The target is the ribosomal processing cysteine protease Prp from Lactobacillaceae: MIKAIFFQDQNSNFSSFSITGHAESGPYGQDIVCAAVSGLSITIINGLKDIANDNPQVIIDEDNGGLMKVDKLSSQHDTQILLETFYNGIADMAESYPKNLTLKLKTQ

The starting binder is a nanobody (VHH): DVQLQASGGGSVQAGGSLRLSCVASQNISIFEFLGWYRQVPGSQRERVALILGRLPLYAGSVEGRFTISRDNAKNSIYLQMNNLKPEDSAVYYCRASGGEAYWGQGTQVTVSS

The predicted pose of the binder on its target:
Amino acid sequence: MIKAIFFQDQNSNFSSFSITGHAESGPYGQDIVCAAVSGLSITIINGLKDIANDNPQVIIDEDNGGLMKVDKLSSQHDTQILLETFYNGIADMAESYPKNLTLKLKTQ
Amino acid sequence: DVQLQASGGGSVQAGGSLRLSCVASQNISIFEFLGWYRQVPGSQRERVALILGRLPLYAGSVEGRFTISRDNAKNSIYLQMNNLKPEDSAVYYCRASGGEAYWGQGTQVTVSS
């Protein structure tokens, strides 16, 4: 079970997100949801740095079920477009594969 | 199965440099996580450096001294280690993962004072 949590501030800007449970994935092609979540996450993180010129704080813990945490997301337009795109993609996958992926949105 | 062959270790004086290489038997562009780990006997293996797509991440103890890189055309991962310290002495392992994790056999780095 992959668990995705997104955090928004009081202005509905995404400020952080976390993804857990990806370290339990099997080989590529045996868990398409895990591969899709990981591929999308890495693409978004690289885009935040390279395209939006943001400087997110990225923490990866491969132990204890696996953790990817991204903090200190700015409120700038390009960052928020990327995160909204990411959130919608995760939401679509969670709706299609509810046994494999859950999504929560929290206000900070 | 993917095989990883690590090389480039050796003995060096403190302040010196080494470059580690890791050659994969298959195309490394399919792996989401590429990294270098190290282990001292009796301790747990620790992550030294990781490439997350294009974004390098480093352990605090090596940041500013080590540089991880990849060459997809050569199916290779590198670790440039500068300003080496005795505390950097360990067996260094490369790792590639994307669904399953694959490990190199390791290469010994020994830094003498």

The site includes a helical stretch of the target, running from Cys34 to Asp50, the loop before it, and a region of strands and loops bearing Ile60, Glu62 and Met68. Numbering is sequential along each chain and follows no antibody scheme.

All structures and binding outcomes here come from computation, not experiment. Each step mutates the parent, the best nanobody so far.

## Step 1: G98F/E100N

Problem: In CDR3, Gly98 has no steady partner and Glu100 rests against target Pro27. How does G98F/E100N compare with the start?

Solution: The modelled interface improves, and this becomes the parent. Phe98 lies against target Ala35, while Asn100 grazes target Asp31. The added nonpolar contact may help, as may removing a negative charge near that aspartate.

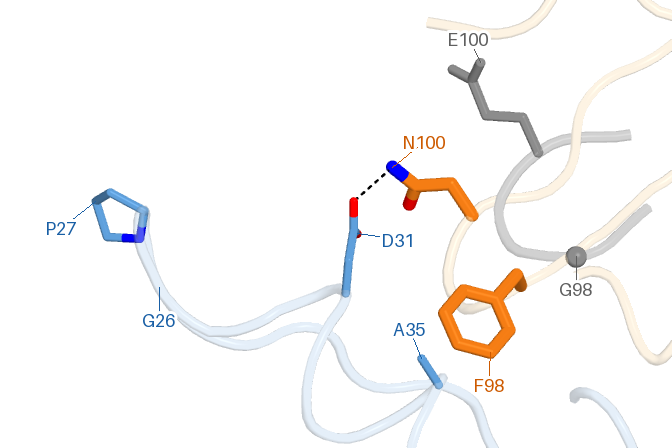
G98F/E100N near target Pro27, Asp31 and Ala35, with old side chains gray, new ones orange and target residues blue. Dashes in these pictures mark polar contacts in a single prediction; the text goes by what most predictions agree on, which may be fewer bonds.

## Step 2: E32I/R54K

Problem: Glu32 in CDR1 touches target Ile42. Arg54 in CDR2 lies against target Asn46, hydrogen-bonds to it through the backbone, and forms a salt bridge with target Asp50. What does E32I/R54K do?

Solution: It ranks far lower, with no reliable binding pose. Lysine keeps the charge but may lack arginine's reach and hydrogen-bonding geometry. Ile32 could also be responsible.

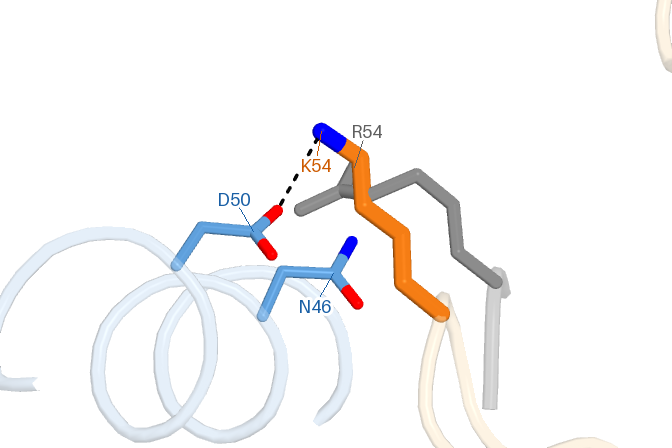
R54K beside target Asn46 and Asp50.

## Step 3: G99V

Problem: Gly99 in CDR3 only brushes target Cys34. What happens when G99V adds a branched side chain?

Solution: Predicted affinity is about the same, so the parent stays. Val99 meets target Tyr28 and Ala35, but these contacts bring no evident gain.

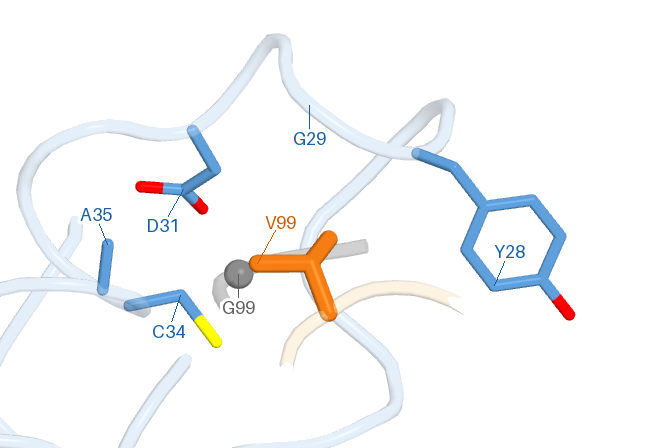
G99V among target Tyr28, Cys34 and Ala35.

## Step 4: L50Q/G99L

Problem: Leu50 in CDR2 sits against target Ile60, and Gly99 skims target Cys34. How does L50Q/G99L fare?

Solution: It scores far below the parent and cannot be placed with confidence. Polar glutamine is plausibly a poor partner for isoleucine, though Leu99 may contribute to the loss.

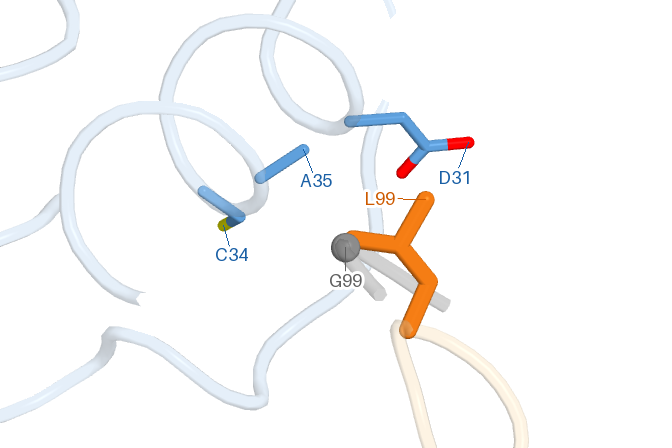
G99L near target Asp31, Cys34 and Ala35.

## Step 5: F33N/L52F

Problem: Phe33 in CDR1 contacts target Ile42 and Met68. Leu52 in CDR2 contacts target Ile42 and Ile60, and its backbone hydrogen-bonds to target Asn46. What follows from F33N/L52F?

Solution: The modelled interface deteriorates sharply, leaving the pose uncertain. Asparagine may cover this hydrophobic patch poorly, or the larger Phe52 may crowd it.

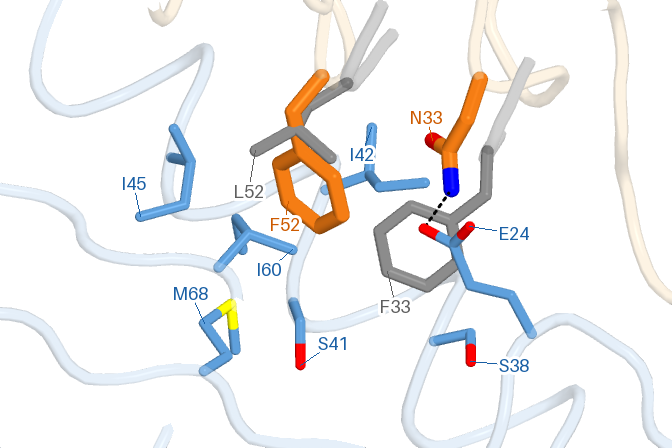
F33N/L52F around target Ile42, Ile60 and Met68.

## Step 6: G99R

Problem: Gly99 makes only glancing contact with target Cys34. Does the positive charge of G99R change the ranking?

Solution: The variant ranks about level and is not kept. Arg99 reaches target Ser25 and forms a salt bridge with target Asp31, while binder Leu57 meets target Val58. The cost of ordering and desolvating arginine may offset these gains.

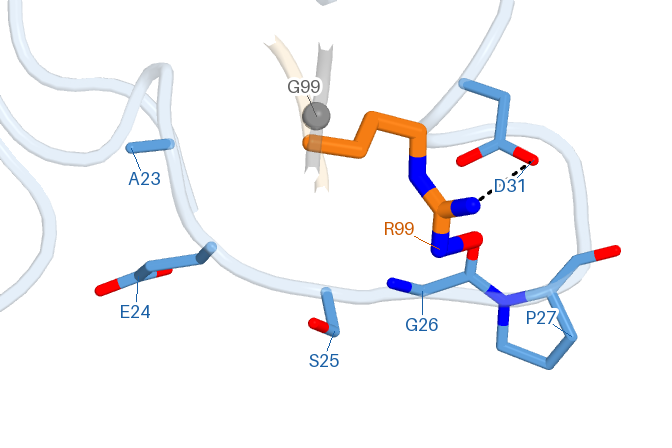
G99R near target Ser25 and Asp31, with the old binder laid onto the new pose.

## Step 7: N100V

Problem: Asn100 in CDR3 lightly touches target Asp31. What is the effect of the nonpolar replacement N100V?

Solution: It scores about the same as the parent, which is retained. Val100 has no lasting target contact, suggesting that this side chain matters little in this pose.

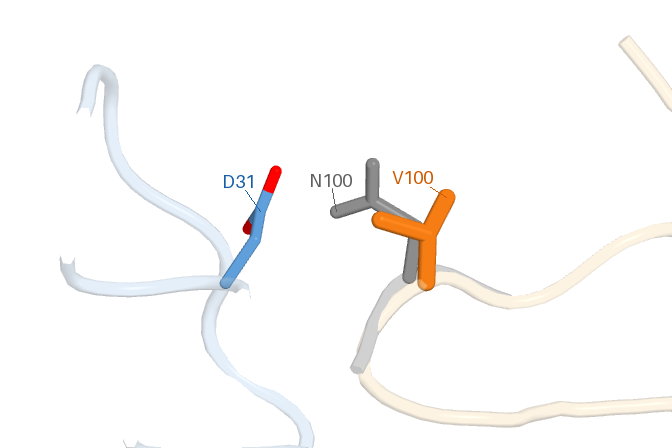
N100V with target Asp31.

## Step 8: F98I

Problem: Phe98 in CDR3 leans on target Ala35. What happens when F98I removes the ring?

Solution: Predicted affinity is essentially unchanged, and Phe98 stays. Ile98 reaches the same alanine, so either hydrophobic side chain seems adequate for this contact.

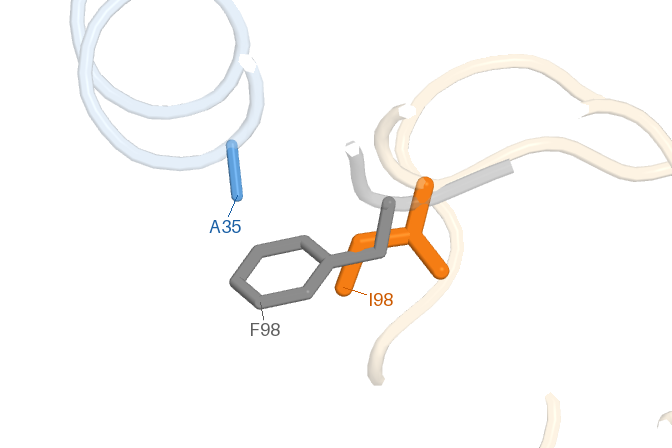
F98I beside target Ala35.

## Step 9: E32I/R54Q

Problem: Glu32 contacts target Ile42, while Arg54 engages target Asn46 and Asp50. Where does E32I/R54Q rank?

Solution: It ranks far lower, and no dependable pose emerges. Neutral glutamine cannot keep the salt bridge, a likely cost. However, E32I is also present in step 2, so neither step isolates position 54.

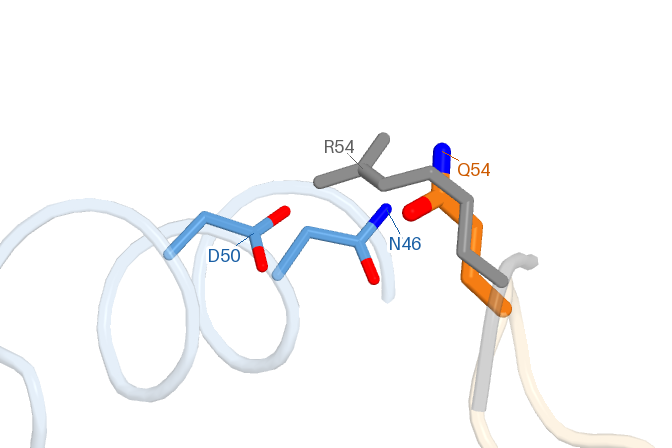
R54Q beside target Asn46 and Asp50.

## Step 10: R95M

Problem: Arg95 in CDR3 forms a salt bridge with target Glu62. How does R95M, with its long but uncharged side chain, compare?

Solution: It is predicted to destabilize the complex greatly, and the binder has no convincing placement. The charge pair appears important even though binder Arg47 also pairs with that glutamate.

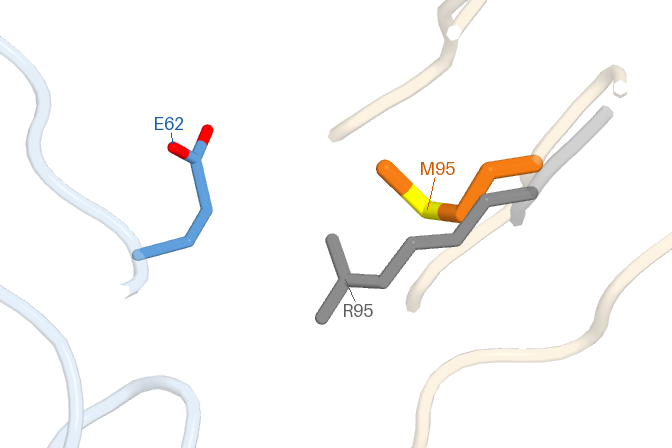
R95M with target Glu62.

## Step 11: R54Y

Problem: Arg54 lies along target Asn46 and pairs with target Asp50. What does R54Y do alone?

Solution: Predicted affinity is far lower, with no trustworthy pose. This isolates position 54. Tyrosine can hydrogen-bond but is rigid and neutral, so it probably cannot replace a long cation reaching for aspartate.

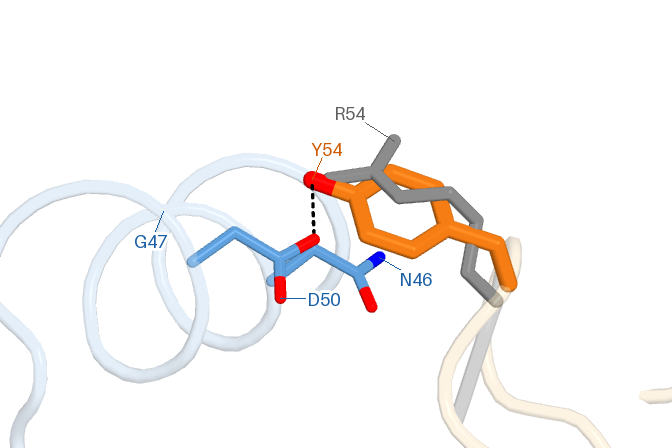
R54Y near target Asn46, Gly47 and Asp50.

## Step 12: L52F/R54P

Problem: Leu52 touches target Ile42 and Ile60, Arg54 pairs with target Asp50, and both backbones hydrogen-bond to target Asn46. How does L52F/R54P score?

Solution: It scores far below the parent, and its pose is unresolved. Proline removes a charge and a backbone NH and may distort CDR2, while Phe52 may be too bulky. Their effects cannot be separated.

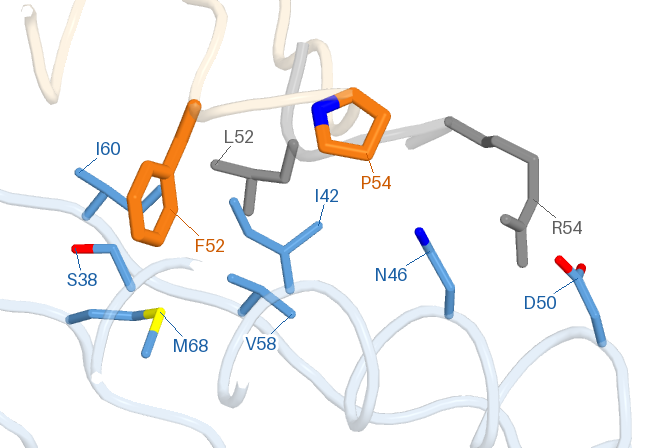
L52F/R54P among target Ile42, Asn46, Asp50 and Ile60.

## Step 13: L55H

Problem: Leu55 in CDR2 rests on target Lys49. What comes of L55H?

Solution: The variant ranks lower, though less drastically than R54Y, and lacks a reliable pose. Leucine probably suits the hydrocarbon stem of lysine better than the more polar histidine does.

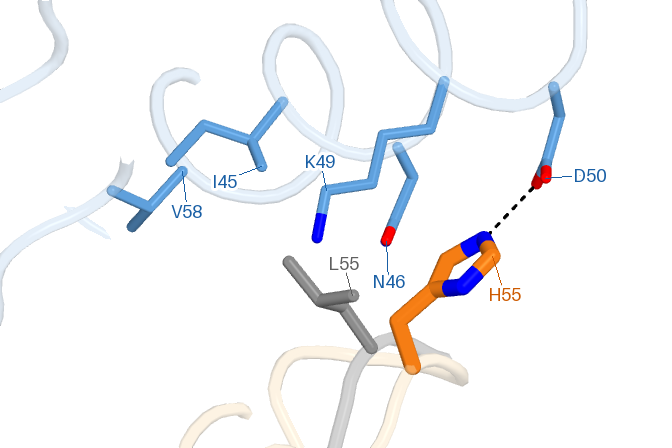
L55H near target Ile45, Lys49 and Val58.

## Step 14: L52G/F98L/G99N

Problem: Leu52 contacts target Ile42, Asn46 and Ile60, Phe98 meets target Ala35, and Gly99 grazes target Cys34. What does L52G/F98L/G99N do?

Solution: The modelled interface deteriorates severely, with no well-defined pose. Positions 98 and 99 tolerate some other residues, so losing the Leu52 side chain is the likeliest cause, though it is not isolated.

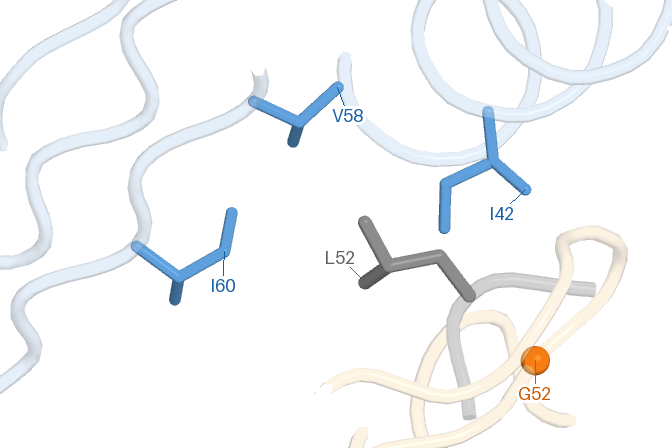
L52G near target Ile42, Val58 and Ile60, with the variant laid onto the parent's pose.

## Step 15: F33P

Problem: Phe33 lies against target Ile42 and Met68. How does F33P, placing proline in CDR1, fare?

Solution: Predicted affinity is higher, and this becomes the parent. The pose shifts, and Pro33 keeps target Ile42 but gives up target Met68. Binder Phe31 gains a backbone hydrogen bond to target Ser38 and contact with target Gly39. Binder Glu32 leaves target Ile42, and binder Tyr37 loses its packing against target Glu62. A compact, nonpolar proline may reshape the loop so that it settles against the helix.

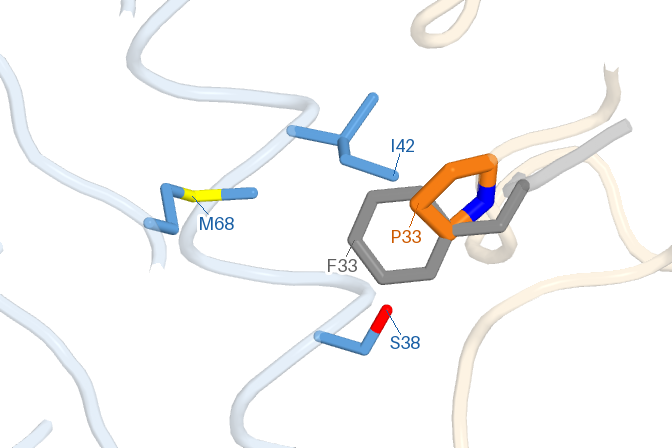
F33P near target Ser38, Ile42 and Met68.

## Step 16: S29N/L52S

Problem: Ser29 in CDR1 brushes target Tyr28. Leu52 now contacts target Ile60 and keeps its backbone hydrogen bond to target Asn46. What is the result of S29N/L52S?

Solution: The pair is predicted to destabilize the complex greatly, and no credible pose is found. Small, polar serine likely loses the hydrophobic contact. Every replacement of Leu52 so far accompanies a large loss, but always alongside other mutations.

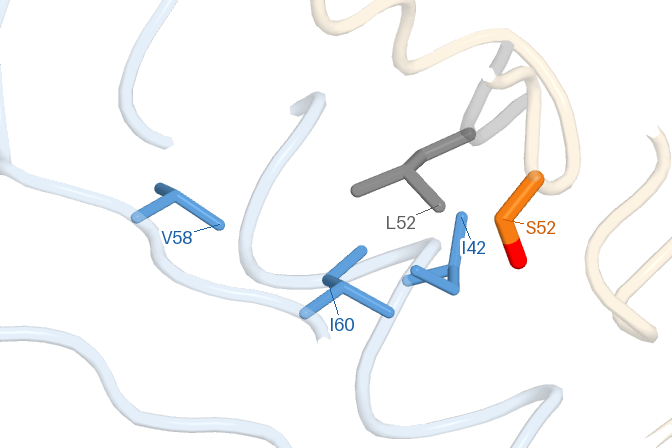
L52S near target Ile42, Val58 and Ile60.

## Step 17: I28Y/E32Y/A101G

Problem: In CDR1, binder Ile28 skims target Tyr28, while Glu32 lies against that tyrosine and hydrogen-bonds to it. Ala101 in CDR3 has no steady partner. How does I28Y/E32Y/A101G compare?

Solution: It scores far above the parent and replaces it. Binder Tyr28 hydrogen-bonds to the backbone of target Tyr28 and rests on target Gly29. Tyr32 covers target Ala35 and Ser38, and Gly101 just reaches target Tyr28.

Binder Phe31 trades its packing against target Gly39 for a hydrogen bond between their backbones. At target Glu62, binder Tyr37 and Ser97 gain packing while Arg95 loses it but keeps its salt bridge. The new rings plausibly fit well over small residues and exposed backbone, though no single mutation can be credited.

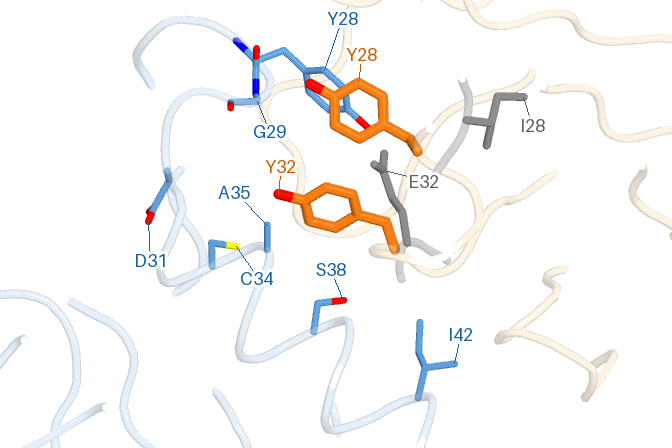
I28Y/E32Y near target Tyr28, Gly29, Ala35 and Ser38.

## Step 18: Y32K/L50M

Problem: Tyr32 lies over target Ala35 and Ser38, and Leu50 touches target Ile60. What does Y32K/L50M do?

Solution: The modelled interface deteriorates, so the parent stays. Met50 still meets target Ile60, but Lys32 only grazes target Ile42. Binder Phe31 reverts from hydrogen bonding to packing at target Gly39. Binder Ser97 and Asn100 lose packing against target Glu62 and Ser25, respectively, although the Phe98 backbone gains a hydrogen bond to that glutamate. Losing the ring is the likelier cause, but Met50 may contribute.

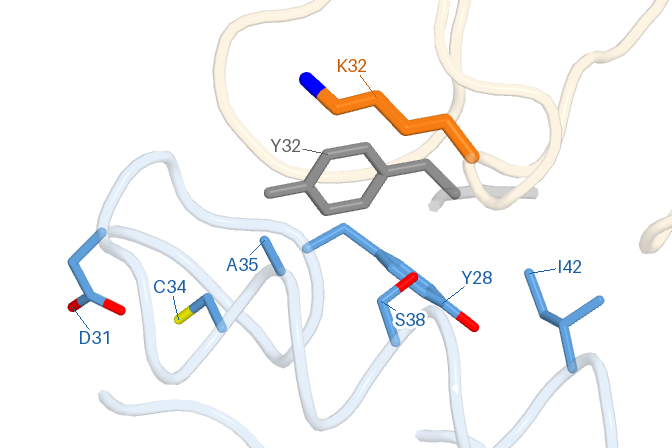
Y32K near target Ala35, Ser38 and Ile42.

## The resulting design

The best design comes from step 17 and carries I28Y/E32Y/F33P/G98F/E100N/A101G: DVQLQASGGGSVQAGGSLRLSCVASQNYSIFYPLGWYRQVPGSQRERVALILGRLPLYAGSVEGRFTISRDNAKNSIYLQMNNLKPEDSAVYYCRASFGNGYWGQGTQVTVSS

It ranks far higher than the start, with moderate confidence in its predicted interface.

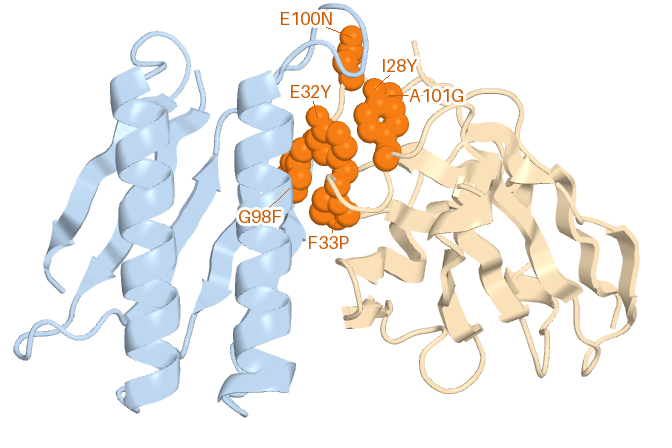
The final complex, with the target pale blue, the binder pale orange and side chains that differ from the start as orange spheres.

## What this target wants

The predictions favor arginine at binder positions 54 and 95, paired with target Asp50 and Glu62, and leucine at 55 against target Lys49. Single mutations support all three. Framework Tyr37 and Arg47 also engage target Glu62, but are untested.

Leucines at binder positions 50 and 52 appear to suit the hydrophobic patch around target Ile42 and Ile60, although that evidence comes from combined mutations. In CDR1, the predictions favor proline at 33 and the tyrosines at 28 and 32, which arrive together with Gly101.

Binder positions 98 to 100 tolerate several side chains before the pose shifts. That freedom may not carry over, since Phe98 ends up against target His22, Ile60, Gly66, Leu67 and Met68.

The predictions argue against neutralizing Arg54 or Arg95 and against histidine at 55. Less directly, they disfavor glutamine at 50, a tiny, polar or aromatic residue at 52, and lysine in place of Tyr32.